# A nanobody at the helical surface of WhiE I

The starting design is a 124-residue nanobody (VHH) modelled against WhiE I from Streptomyces. The target sequence may represent a single domain of the protein.

Target sequence: MQRYAITFRVRPGTEEAVKELLMSYRPPKLHAADGTRLLGGSVFMKDGQIVRMIEIDGTLDGLIEHLSQDASIQEVERRLDEYLVEEDRRAADTPDGARAFFRRALMEHVTTRRAPDRAAAADGASS

Starting nanobody: QVQLVESGGGLVQAGDSLRVSCAGSGFDSSIAALGWFRQAPGKEREFVASILRSGITFYADSVRGRFTISRDNAESMMYLQMNSLKPEDTAVYYCAARLIMDGPVDDEEYYDYWGQGTQVTVSS

In silico complex, binder last:
Amino acid sequence: MQRYAITFRVRPGTEEAVKELLMSYRPPKLHAADGTRLLGGSVFMKDGQIVRMIEIDGTLDGLIEHLSQDASIQEVERRLDEYLVEEDRRAADTPDGARAFFRRALMEHVTTRRAPDRAAAADGASS
Amino acid sequence: QVQLVESGGGLVQAGDSLRVSCAGSGFDSSIAALGWFRQAPGKEREFVASILRSGITFYADSVRGRFTISRDNAESMMYLQMNSLKPEDTAVYYCAARLIMDGPVDDEEYYDYWGQGTQVTVSS
């Protein structure tokens, strides 16, 4: 299981429209062509700065390719580009531009700590 | 409590325009989004268009470029301007409202209040 996050900033005064956009679009398909599975995600905002976290079972390259070609995600990202500050806008409205944006916006993973999962707890109870 | 009443349906010919309206009794800040759905005979109800509190609009692919959703908060009205109508646009058109923003706008399960519908018939 891998976790990735991207961050980007929206223009002042656009925060409510951006939240509505990000809450209302159709989620991407959960299975990528290379077998990567999308397990979940969250979006956070503070002072116009957005963090989008995604959990997967698979590869980063599989995730990036899948999102760059998903029709719902492409539409949301196209519309979102109108709200981004200039330095965060895509260079081109193409799959290559989407891949470059994702890699530029990618956050460094520092640490992950998880509580024991329910499957491990259930196994322990049966033992 | 929100009540919704559609009006403006009728019989028109292919290529014509028609505007349907939705009058609301409670369009206030608690309404996250308004939408239009339609149901043709023998088919499931399908998404047509929505407009969010911020004014962002969404359209089904089958109507994009021909239909325009708008709202007038001061009058508690929502409109659907339908241009270049086709026989396949024949349906009962429902306005709907939702209280919660989180969730796909094209999923009728997220809409809390519904009107009774207005019939639009497009003859060839």

Residues are numbered sequentially along each chain, not by an antibody convention. All structures and binding effects here are computational predictions, with no laboratory measurement behind them.

The nanobody sits against a largely helical patch. In its CDR2, L52 rests against target E20, while S54 and I56 lie on target A17. S54 also hydrogen-bonds to target E20 through both side chain and backbone, and the backbone of T57 bonds to target R79. In CDR3, M101 covers target E20 and M23, G103 and V105 form backbone-to-backbone hydrogen bonds with target M23 and S24 respectively, and D106 makes a salt bridge with target R26.

Each step makes substitutions in the incumbent, the best nanobody up to that point, and is judged against it.

## 1. D102E

D102, in CDR3, only grazes target M23. Lengthening it to glutamate leaves performance in silico about the same, so the incumbent stays.

E102 keeps the negative charge and reaches far enough to rest on target M23. Elsewhere, binder F58 meets target L21, binder V105 meets target S24, and binder R64 forms a salt bridge with target E75. The added contacts bring no evident advantage.

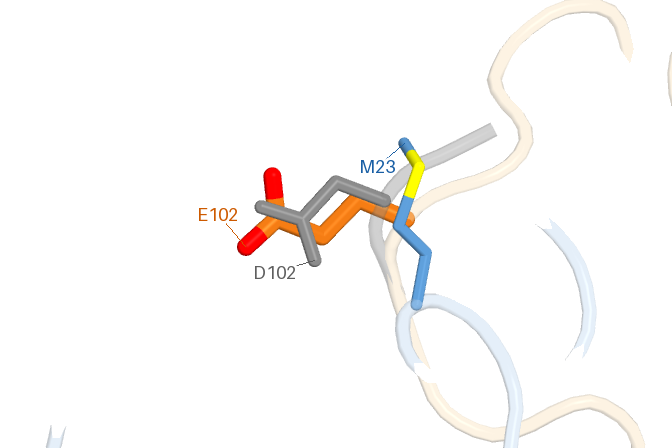
D102E beside target M23, with the old side chain in gray, the new one in orange and target residues in blue. Dashes in these pictures mark polar contacts in a single prediction; some don't hold up in repeat predictions, and the text doesn't count them.

## 2. R53Y

R53, in CDR2, makes only glancing contact with target E20. With tyrosine in its place, the design underperforms in silico and is set aside.

The variant cannot be placed reliably on the target. One possible reason is that arginine attracts the nearby glutamate even without close contact, which a neutral ring cannot do in the same way.

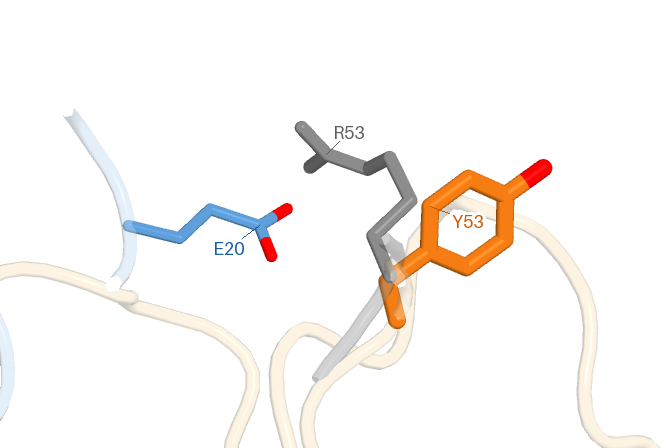
R53Y shown with target E20.

## 3. D102T

Threonine replaces the CDR3 aspartate that brushes target M23. The variant underperforms in silico, and D102 is kept.

No dependable binding geometry emerges. Threonine removes the charge and branches close to the backbone, and either change might unsettle the loop.

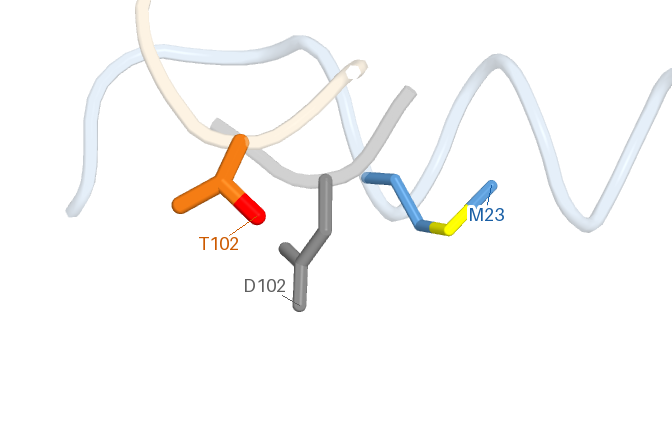
D102T shown with target M23.

## 4. I56Q

I56 presents a hydrophobic CDR2 side chain to target A17. Glutamine performs on a par with it in silico and is not adopted.

Q56 hydrogen-bonds to target E20 and to the backbone of target A17. Binder F58 gains contact with target L21 and R79, but binder R64 comes close to the like-charged target R79. New polar bonds must repay the cost of shedding water, which may be why the exchange comes out even.

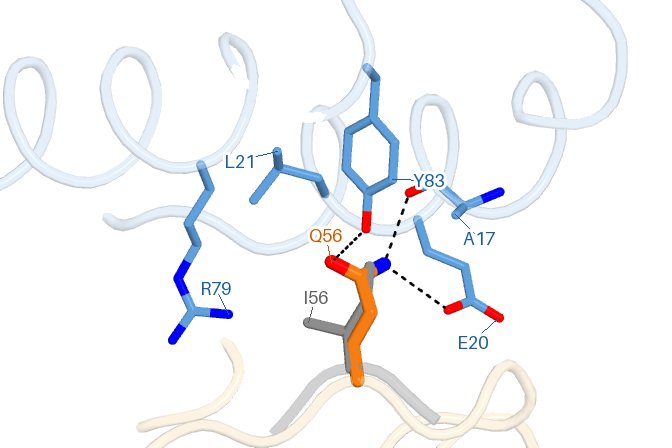
I56Q among target A17, E20, L21, R79 and Y83.

## 5. S54A

S54, in CDR2, touches target A17 and bonds to target E20 through both its hydroxyl and its backbone. Alanine makes no appreciable difference in silico, and the incumbent stands.

A54 loses the hydroxyl bond but keeps the backbone bond and the contact with target A17. Binder F58 again reaches target L21, and binder R64 pairs with target E75. The hydroxyl appears dispensable.

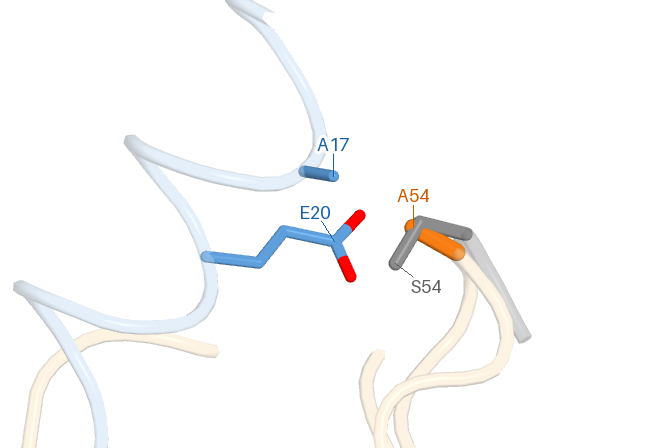
S54A shown with target A17 and E20.

## 6. R53N/G103M

R53 lies at the fringe of target E20, while G103 bonds to the backbone of target M23. The double substitution underperforms in silico by a wide margin and is dropped.

Its position on the target is uncertain. Losing the CDR2 charge could be responsible, as could a long side chain where CDR3 approaches the target backbone, but the effects cannot be separated.

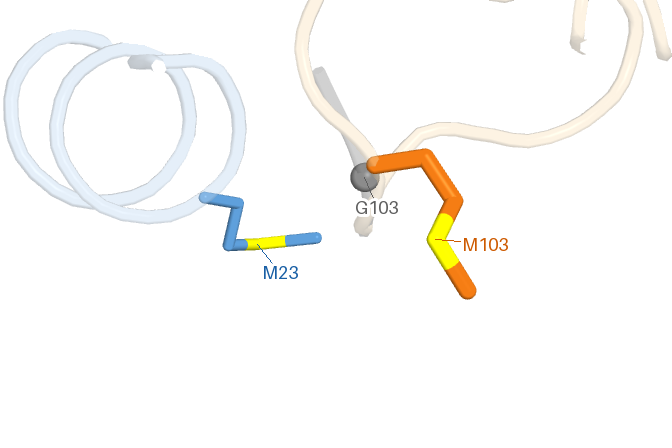
G103M shown with target M23.

## 7. I56W/V105L

I56 rests on target A17, and V105 shares a backbone hydrogen bond with target S24. Enlarging both gives a design that underperforms in silico, so neither substitution is retained.

The modelling yields no trustworthy arrangement of the complex. Added bulk might obstruct the approach of either loop.

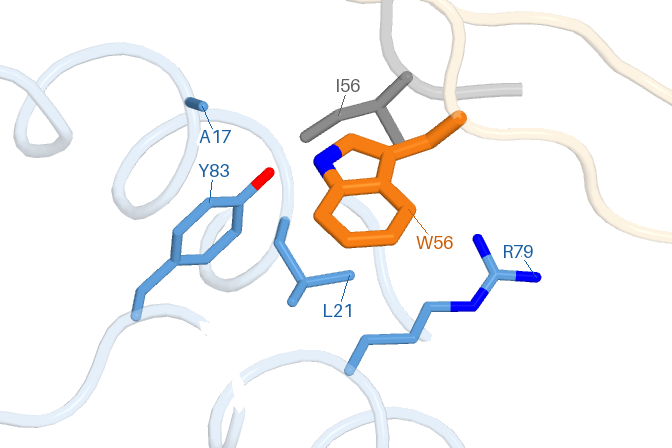
I56W among target A17, L21, R79 and Y83.

## 8. L52K/G103H

L52, in CDR2, leans on target E20, and G103 holds the backbone of target M23. In silico, the pair underperforms severely and is discarded.

No reliable complex is predicted. Lysine beside a target glutamate looks attractive on paper, but any benefit is invisible in this combination. As in step 6, a large loss accompanies removal of the glycine, though a second substitution again obscures the cause.

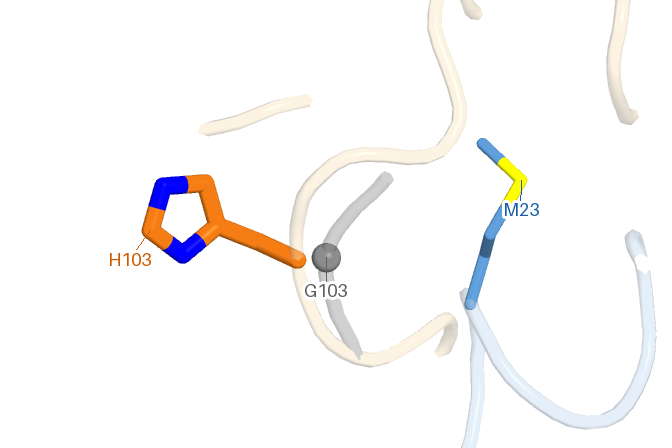
G103H beside target M23, with the variant superimposed on the earlier design's pose.

## 9. S54K

Lysine replaces the serine that sits against target A17 and hydrogen-bonds to target E20. This design underperforms in silico, leaving S54 in place.

The variant finds no well-defined placement, despite the acidic target residues nearby. Since alanine is tolerated, the trouble probably lies in the length or charge of lysine rather than the missing hydroxyl.

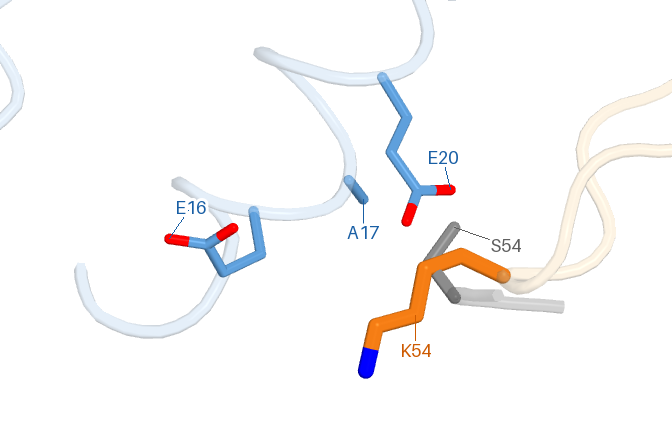
S54K shown with target E16, A17 and E20.

## 10. F58W/D102N

F58, in CDR2, skims target L21, S24 and R79, while D102 skims target M23. Together the substitutions come out level with the incumbent in silico and are not carried forward.

W58 spreads across target L21, S24, Y25, E75 and V76 and hydrogen-bonds to S24, whereas N102 has no lasting contact. Binder D61 gains a salt bridge with target R26, and binder M101 and V105 meet target S24. However, M101 leaves target E20, and G103 loses its backbone bond to target M23. Gains around the larger ring may be offset by these losses in CDR3.

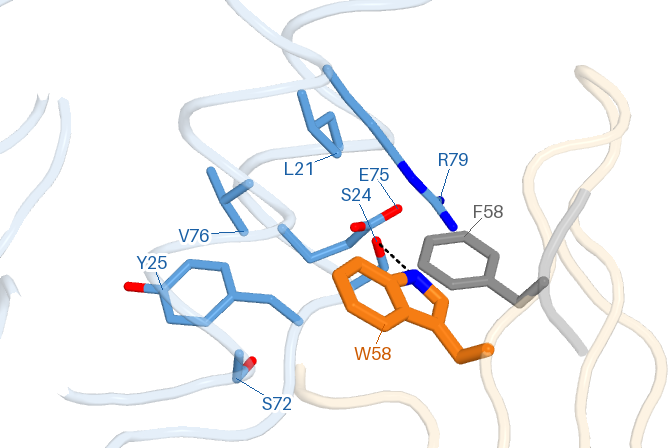
F58W among target L21, S24, Y25, S72, E75, V76 and R79.

## 11. T57E/M101P

T57, in CDR2, bonds through its backbone to target R79, and M101, in CDR3, lies across target E20 and M23. The combination outperforms the incumbent in silico and takes its place.

E57 preserves the backbone bond, and P101 keeps contact with target M23 while giving up E20. Binder F58 and V105 now press against target S24, and binder P104 against target R26. Proline may stiffen CDR3 in a useful shape, and glutamate may suit the positive charge of target R79, although no salt bridge appears. Neither substitution can be credited alone.

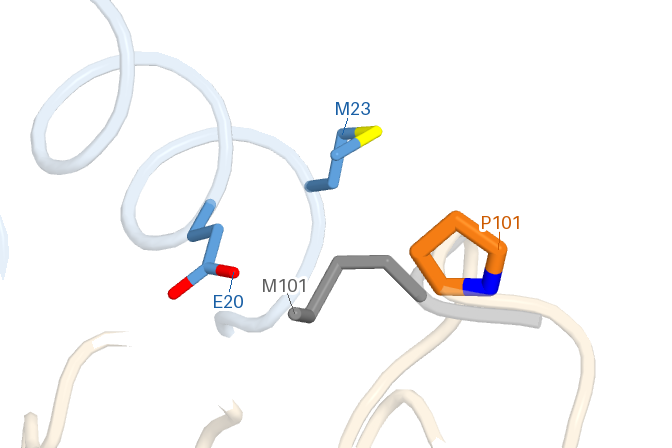
M101P shown with target E20 and M23.

## 12. R53H/I56V

In the new incumbent, R53 still just reaches target E20 and I56 rests on target A17. The variant underperforms heavily in silico and is rejected.

H53 and V56 keep those same contacts, and binder F58 adds one with target L21, so the contacts do not explain the loss. Histidine is mostly uncharged at neutral pH, which fits a need for positive charge here, but the smaller valine may also contribute.

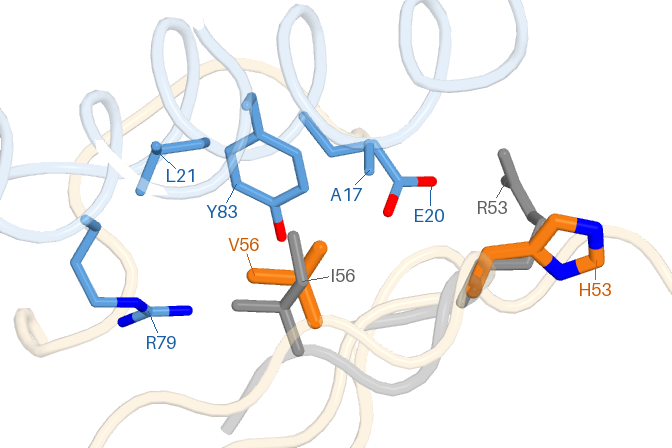
R53H/I56V among target A17, E20, L21, R79 and Y83.

## 13. D102N

D102, still at the edge of target M23, becomes asparagine, this time alone. The design underperforms in silico, and aspartate remains.

N102 touches target M23 just as lightly, and binder I56 gains target L21, so contacts offer no explanation. With glutamate tolerated and threonine disfavored, negative charge may be what matters. If so, F58W or the different background could have masked the cost in step 10.

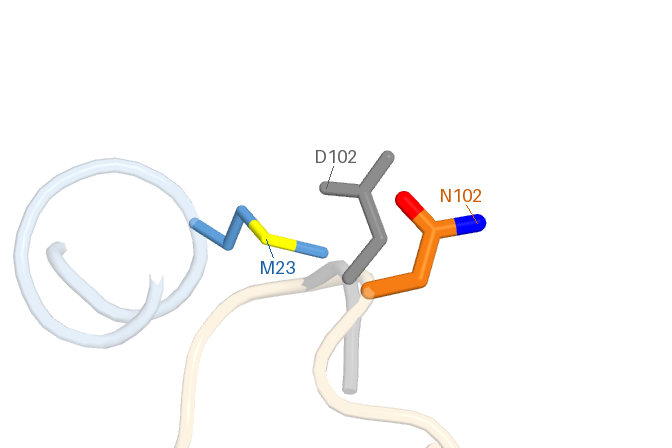
D102N shown with target M23.

## 14. R53K

Lysine replaces the arginine at the margin of target E20. The two are evenly matched in silico, and the incumbent keeps R53.

K53 makes the same faint contact. Of the replacements tried here, only lysine preserves a long, positive side chain, and only lysine avoids a loss. This suggests an electrostatic role, though asparagine and histidine are never tested alone.

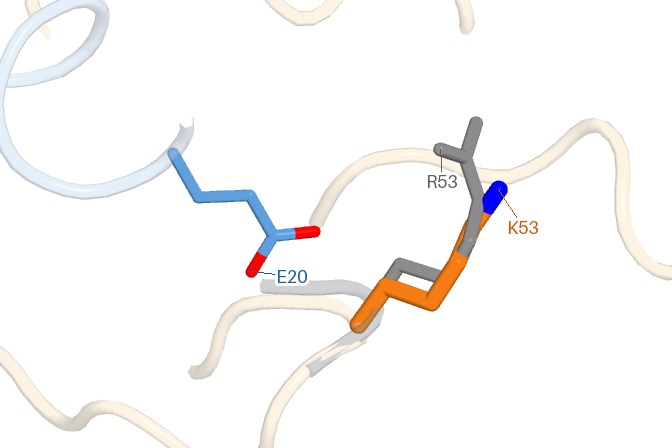
R53K shown with target E20.

## 15. L52A

In the incumbent, L52 lies against target E20 and S24. Trimmed to alanine, the design outperforms in silico and becomes the new incumbent.

A52 retains contact with target E20 only. Binder I56 shifts from target A17 onto L21 and R79, and binder F58 also meets target L21. The smaller side chain plausibly lets CDR2 settle so that its hydrophobic residues fit the helices better.

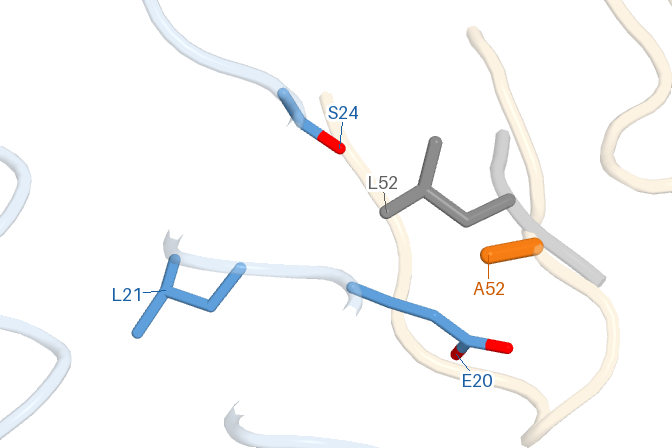
L52A shown with target E20, L21 and S24.

## 16. G103A

G103 supplies the CDR3 backbone bond to target M23. Adding a single methyl group makes the design underperform in silico, so glycine is retained.

A103 keeps the hydrogen bond, leaving the loss unexplained by contacts. Glycine can adopt backbone angles that strain other residues, and the loop may need that freedom. This would also fit the results with methionine and histidine.

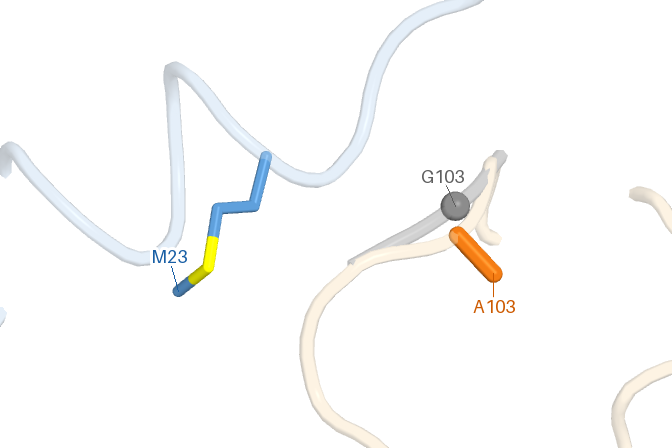
G103A shown with target M23.

## The resulting design

The best design overall carries L52A/T57E/M101P. It outperforms the starting nanobody in silico by a large margin, and its interface is predicted with moderate confidence.

Final nanobody: QVQLVESGGGLVQAGDSLRVSCAGSGFDSSIAALGWFRQAPGKEREFVASIARSGIEFYADSVRGRFTISRDNAESMMYLQMNSLKPEDTAVYYCAARLIPDGPVDDEEYYDYWGQGTQVTVSS

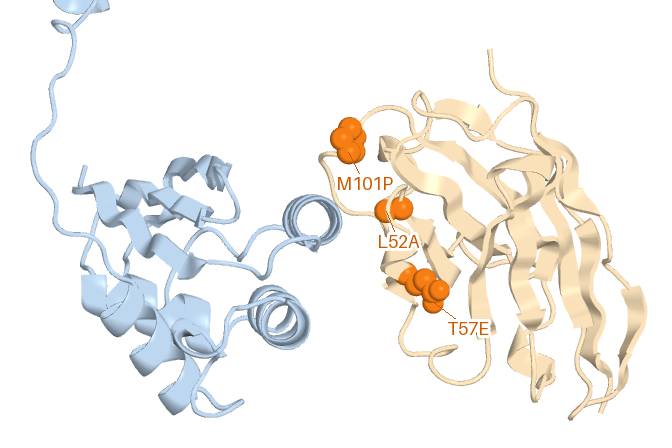
The whole final complex, with the target in pale blue, the nanobody in pale orange and side chains that differ from the start as orange spheres.

## What WhiE I asks of a binder

The predictions favor a CDR2 that fits closely against the target helices. Binder positions 52 and 54 do best small: alanine at 52 against target E20, and serine or alanine at 54, with its backbone bonded to that same glutamate. Binder I56 covers target E20, L21 and R79, and F58 covers target L21, S24 and Y25. Glutamine is tolerated at 56, while E57 holds target R79 through its backbone.

In CDR3, the favored arrangement sets binder P101 and D102 against target M23, with G103 and V105 bonded to the target backbone at M23 and S24. Binder P104 rests on target R26, and D106 pairs with its charge. The evidence for P101 and E57 applies only to the two together.

Lightly engaged binder positions also matter, with the predictions favoring arginine or lysine at 53 and an acidic residue at 102. They argue against any side chain at 103, lysine at 54, and enlarging 56 and 105 together. Extra contacts alone do not ensure better predicted binding at this site, where small side chains and preserved backbone hydrogen bonds appear to serve well.